Student: How does a small protein grip a surface where aromatic rings, which favor burial, lie among charged groups that favor water? That is the problem at this site on competence protein ComK from Mesobacillus maritimus.

The target sequence is: MVILQRYIIKGNMRYMVGLSRGTRCYTLVSEGKREFLVQQTPEKIIEETCSYFGFDFQGALKAAGKILENDKLGAFLVDPNDTICLFSSKSPLRSDSYFINVQHVHFLEETGCETKVVFNTGQMVTIPTRKVHLLARNNAAKKLRRVLLERNSSNESFFNRSYSEYHFCRETGKYMLKEDEFDNN

The starting 70-residue minibinder is: NDDDEDDDDEEFSEEFLASAAAQKVYQDFKRELRRIIEENGSISGRAARRLTRKYIRKMNKAMRKWRAAQ

Tutor: It needs to cover the rings while leaving the charges solvated or paired. At the start, the binder's third and fourth helices lie against target F158, F159, Y163 and Y166, and its acidic first helix makes little contact. All structures and binding effects here are computed estimates, untested by experiment.

Student: With that design as the baseline, what do T to D at position 52 and I to S at position 56 do?

Tutor: This candidate is expected to be a much weaker binder. In the baseline, both fourth-helix residues rest against target E156 and F159, and T52 hydrogen-bonds to target Y163. The candidate cannot be placed reliably, so its contacts are unknown. Aspartate may repel E156 and serine may leave F159 exposed, but their effects cannot be separated.

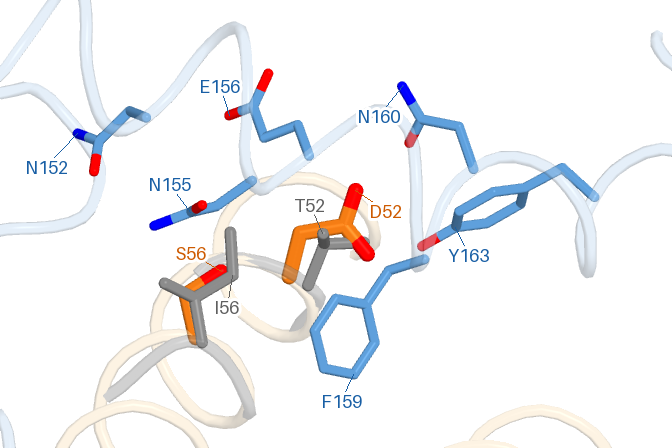
T to D at position 52 and I to S at position 56, overlaid on the baseline pose near target E156, F159 and Y163, with old side chains gray, new ones orange and target residues blue. Only one of the repeated predictions is pictured each time, with dashes for its possible hydrogen bonds; the text counts only contacts that most of the models share.

Student: What about E to G at position 11, F to L at position 12 and L to M at position 33?

Tutor: Predicted binding is about the same. In the binder's loop, glycine gives up a faint contact, and leucine only grazes target N155, where phenylalanine nestled. M33 lies against target Y163 and Y166 as leucine did, suggesting that another flexible hydrophobic side chain can serve. The baseline stays.

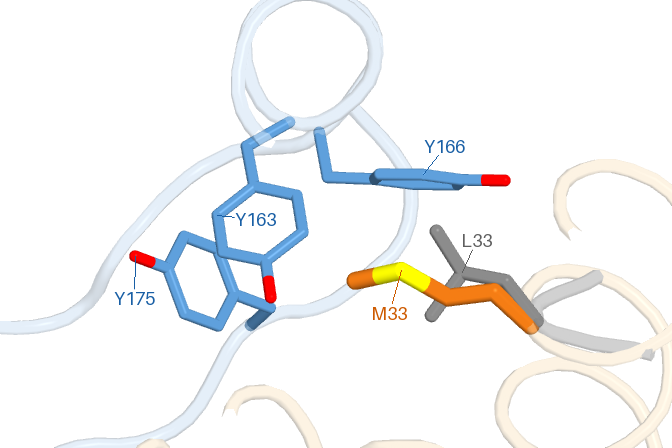
L to M at position 33, beside target Y163, Y166 and Y175.

Student: And S to I at position 42, G to Q at position 45 and R to W at position 57?

Tutor: Together they are predicted to impair binding. Binder S42 sits against target K174, G45 makes a backbone hydrogen bond with target G173, and R57 just brushes target N81. No dependable pose emerges. Larger side chains might disrupt the backbone pairing with the target's strand, though no single mutation can be blamed.

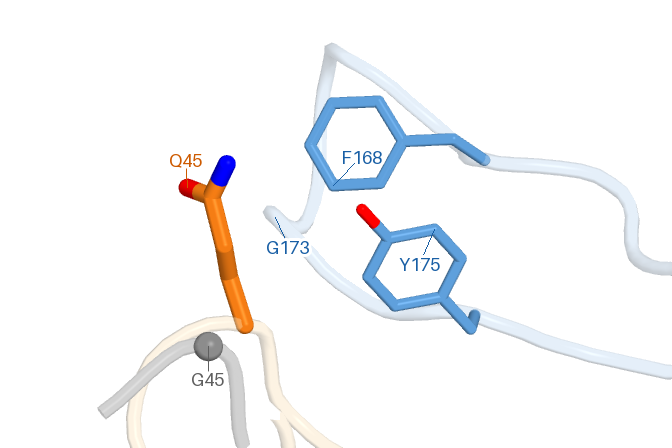
G to Q at position 45, near target F168, G173 and Y175.

Student: How do R to L at position 34 and K to Q at position 54 fare?

Tutor: Predicted binding is far weaker. Binder R34, on the third helix, leans on target Y166 and forms a salt bridge with target E181, while K54 has no lasting target contact. The new arrangement is uncertain. Leucine cannot pair with E181, a plausible cause, although the other mutation could affect the binder itself.

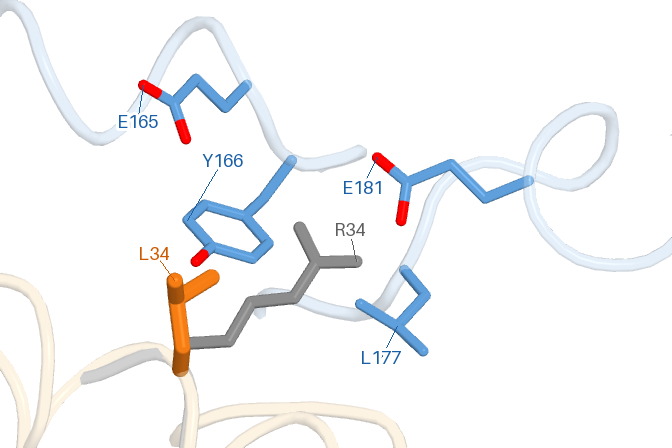
R to L at position 34, overlaid on the baseline pose near target Y166 and E181.

Student: Suppose we take L to G at position 33 with R to M at position 57?

Tutor: That gives a poorer predicted binder, with no trustworthy pose. Methionine at 33 preserved the contact with target Y163 and Y166, but glycine has no side chain to offer and tends to loosen helices. Still, R57 changes in this candidate and in another weaker one, so it may matter despite its faint contact.

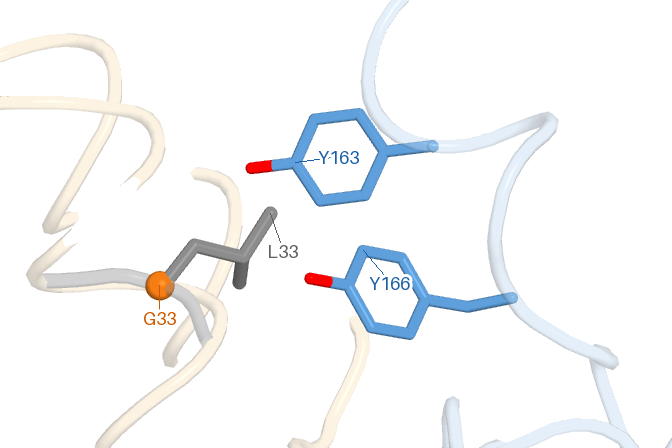
L to G at position 33, overlaid on the baseline pose beside target Y163 and Y166.

Student: What comes of D to L at position 8, F to N at position 12 and L to M at position 17?

Tutor: Predicted binding hardly changes. The pose shifts: binder L8 finds no steady partner, N12 hydrogen-bonds to target S154, and M17 loses leucine's contact with target F158. Binder D9 gains a salt bridge with target R161, while K30 loses its own with target E165. Gains and losses may cancel, and the baseline stands.

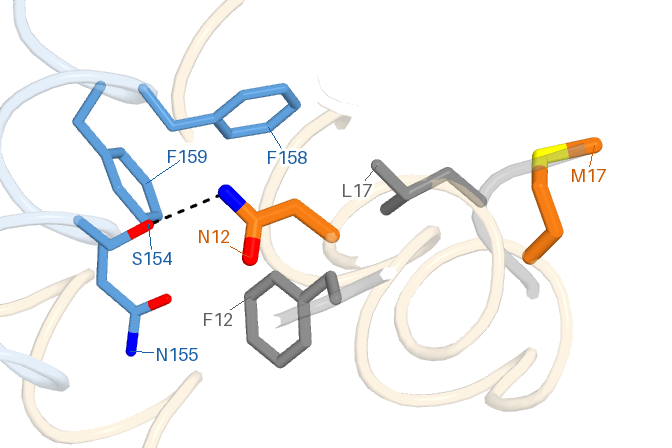
F to N at position 12 and L to M at position 17, near target S154, N155 and F158.

Student: What does D to E at position 8 do alone?

Tutor: It is expected to leave binding essentially unchanged. The first-helix aspartate only skims target R151, and glutamate keeps the charge without settling against anything.

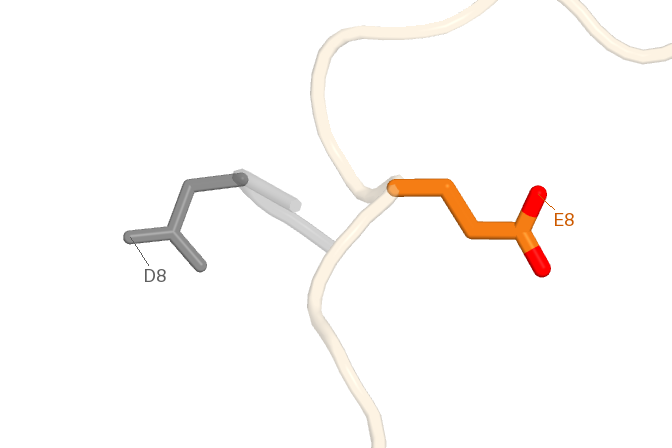
D to E at position 8, with no target residue close enough to draw.

Student: And D to Y at position 8 with I to R at position 37?

Tutor: This is a comparable predicted binder, so the baseline remains. Y8 has no stable contact. Binder I37 fits against target Y166, M176 and L177, whereas R37 forms a salt bridge with target E35 in a different pose. That says little about whether arginine suits the original hydrophobic patch.

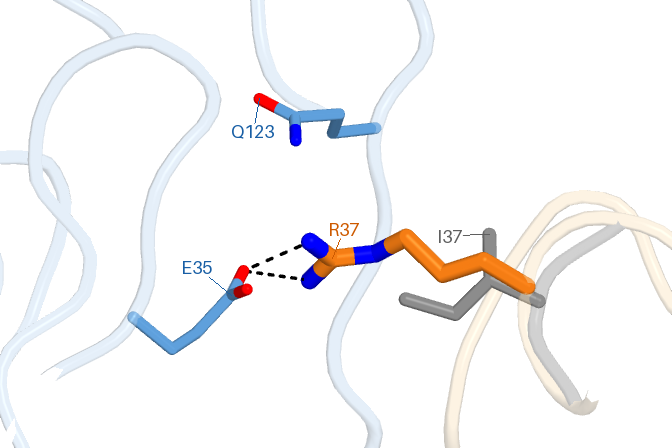
I to R at position 37, near target E35 and Q123.

Student: How about T to E at position 52 and R to Y at position 53?

Tutor: The pair is predicted to weaken binding. Where the candidate sits is unclear, but tyrosine cannot keep binder R53's salt bridge with target E156, and glutamate would bring a like charge near that same residue. Both acids tried at 52 appear in weaker candidates, which fits repulsion, though neither is tested alone.

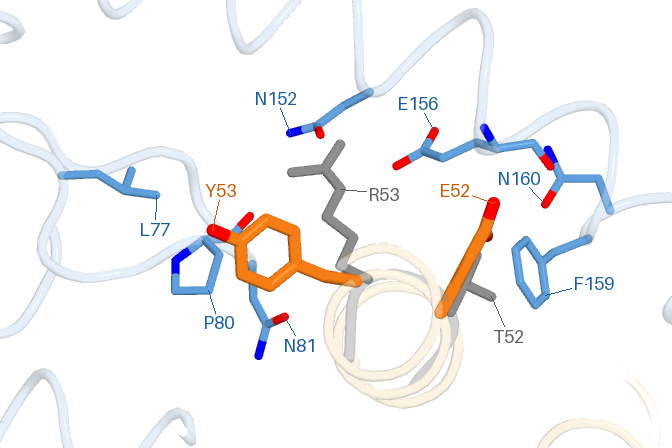
T to E at position 52 and R to Y at position 53, overlaid on the baseline pose near target N81, E156 and F159.

Student: What follows from Y to Q at position 26?

Tutor: Predicted binding holds about level, and the baseline is kept. This third-helix tyrosine covers target F158 and F159 and hydrogen-bonds to target S162. Glutamine retains only the F158 contact, and binder K30's salt bridge also goes. Binder F29 now reaches S162, but the contacts don't fully explain the tolerance.

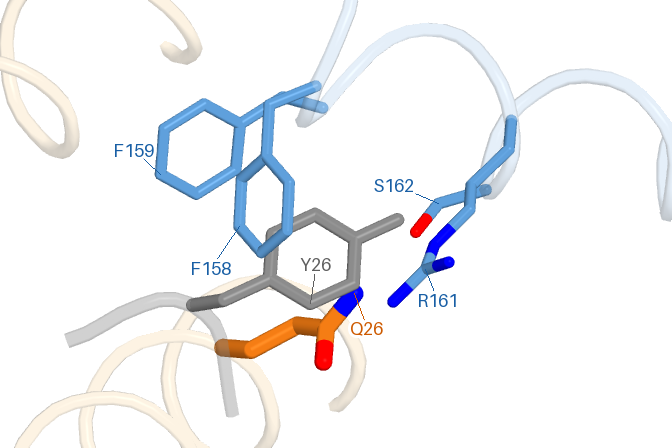
Y to Q at position 26, beside target F158, F159 and S162.

Student: And F to L at position 12 by itself?

Tutor: There is no appreciable change in predicted binding. Leucine makes only a glancing contact with target N155, so the ring's closer fit apparently adds little.

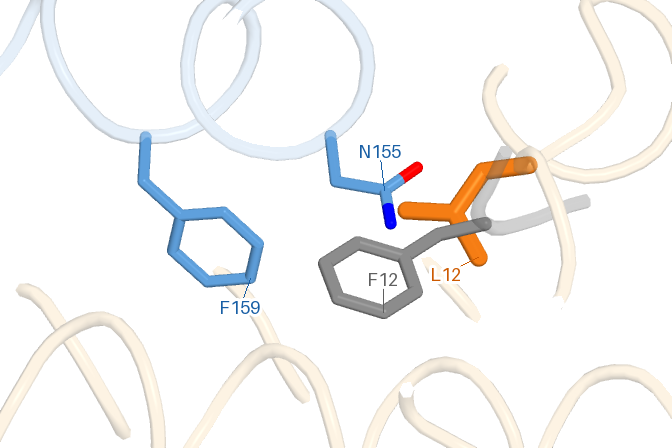
F to L at position 12, near target N155 and F159.

Student: What about F to L at position 29?

Tutor: It is predicted to impair binding severely. Binder F29, on the third helix, nests against target F159 and Y163, and with leucine no reliable pose is found. Here one mutation accounts for the loss. Leucine is hydrophobic too, so the site probably needs the size and flat shape of the phenyl ring.

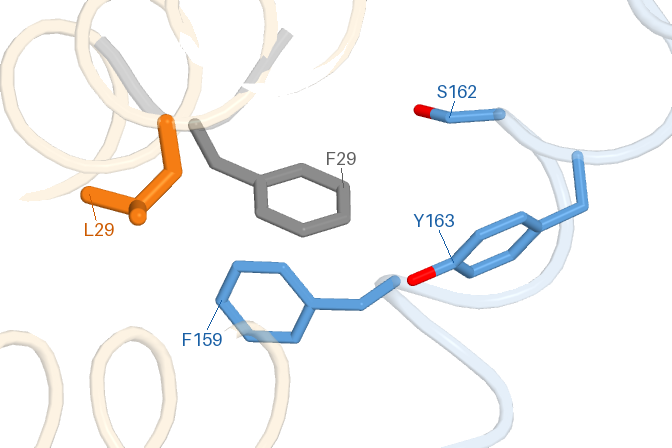
F to L at position 29, overlaid on the baseline pose beside target F159 and Y163.

Student: What happens with D to A at position 8, D to G at position 9 and E to R at position 10?

Tutor: This candidate is expected to be a stronger binder and becomes the baseline. The old acids make at most faint contact, with target R151. Now, in the first helix, A8 tucks against target F55 and A60 and G9 brushes target L77, L148 and R151, while the loop's R10 makes a backbone hydrogen bond with target N155. Small residues may let the helix approach closely, since leucine, glutamate and tyrosine at 8 find no foothold. The credit belongs to the group.

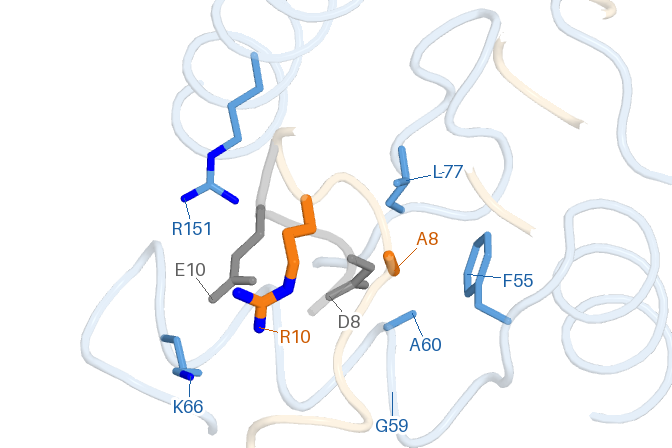
D to A at position 8 and E to R at position 10, near target F55, A60, L77 and R151.

Student: From there, what do E to L at position 11 and N to F at position 60 do?

Tutor: They are predicted to strengthen binding greatly, and both enter the baseline. Binder L11 stays against target R151 but loses glutamate's hydrogen bond to target S154. On the fourth helix, F60 trades a light touch on target P80 for one on N155. Binder D4 now meets target F55 and D56. Leucine may suit the nonpolar stem of R151, but these contacts explain neither the size of the gain nor which mutation supplies it.

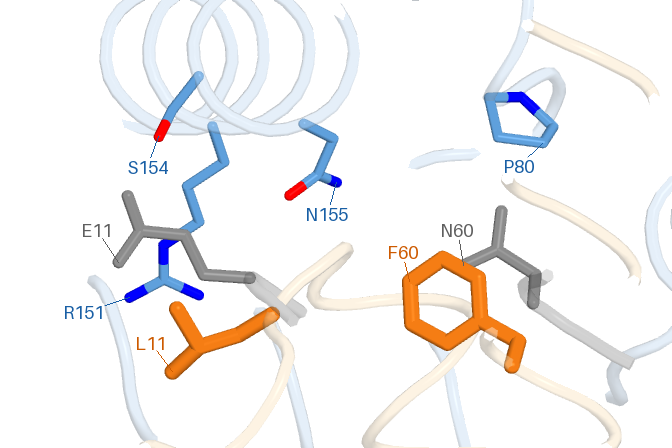
E to L at position 11 and N to F at position 60, near target P80, R151, S154 and N155.

Student: And L to G at position 11, Y to I at position 26 and F to Y at position 29?

Tutor: The result is a far poorer predicted binder. Binder G11 lets go of target R151, and I26 keeps only a trace of contact with target F159. Y29 still lies against F159 and hydrogen-bonds to target Y163, but its hydroxyl may disturb a close fit. Earlier candidates tolerate glycine at 11 and glutamine at 26, though on a different baseline, so the blame stays unassigned.

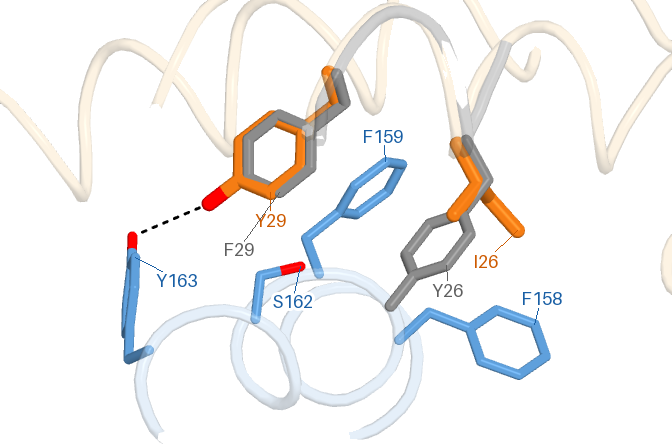
F to Y at position 29 and Y to I at position 26, beside target F158, F159, S162 and Y163.

Student: How does D to F at position 4 fare?

Tutor: It is predicted to improve binding and is carried forward. The first-helix aspartate lies against target F55 and close to the like charge of target D56. Phenylalanine contacts both, plus target G54. The likely benefit is relief of repulsion together with better nonpolar contact.

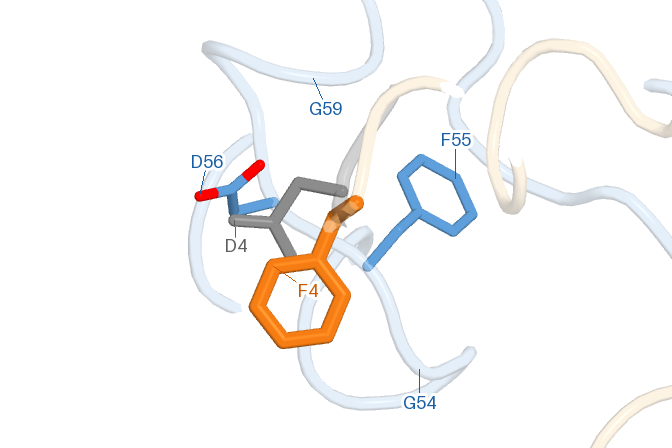
D to F at position 4, beside target G54, F55 and D56.

Student: Which design is best overall?

Tutor: That one, which is expected to be a much stronger binder than the start. It carries F4, A8, G9, R10, L11 and F60.

Its sequence is: NDDFEDDAGRLFSEEFLASAAAQKVYQDFKRELRRIIEENGSISGRAARRLTRKYIRKMFKAMRKWRAAQ

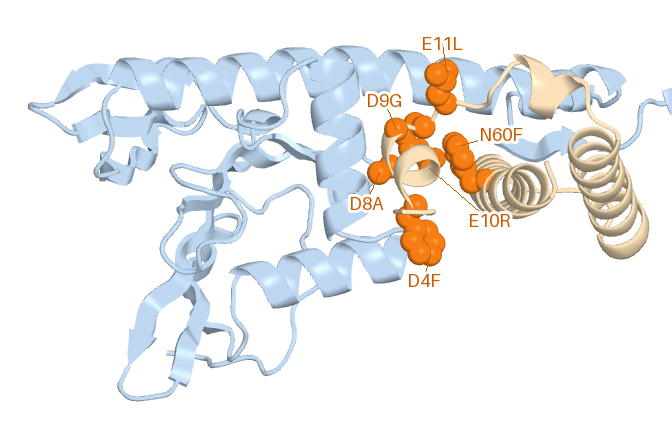
The final complex, with the target pale blue, the binder pale orange and side chains that differ from the start as orange spheres.

Student: So what does this target want from a binder?

Tutor: The predictions favor hydrophobic cover for its aromatic helix. The clearest need is phenylalanine at binder position 29, against target F159 and Y163. Leucine or methionine at 33 and the retained I37 and I56 extend that cover. Combined mutations also argue for keeping binder T52, R34 and R53 opposite target E181 and E156, and the S42 to G45 stretch along the target's strand. Positions 12 and 26 tolerate some substitution.

Near target F55, the predictions favor phenylalanine at binder position 4. They also favor, as groups, small residues at 8 and 9 with arginine at 10, which in the final model reaches target L77, P80, L148 and N152, and leucine at 11 with phenylalanine at 60. They disfavor shrinking F29, placing an acid beside target D56 and, less certainly, placing one beside E156 or stripping the side chain from binder position 33.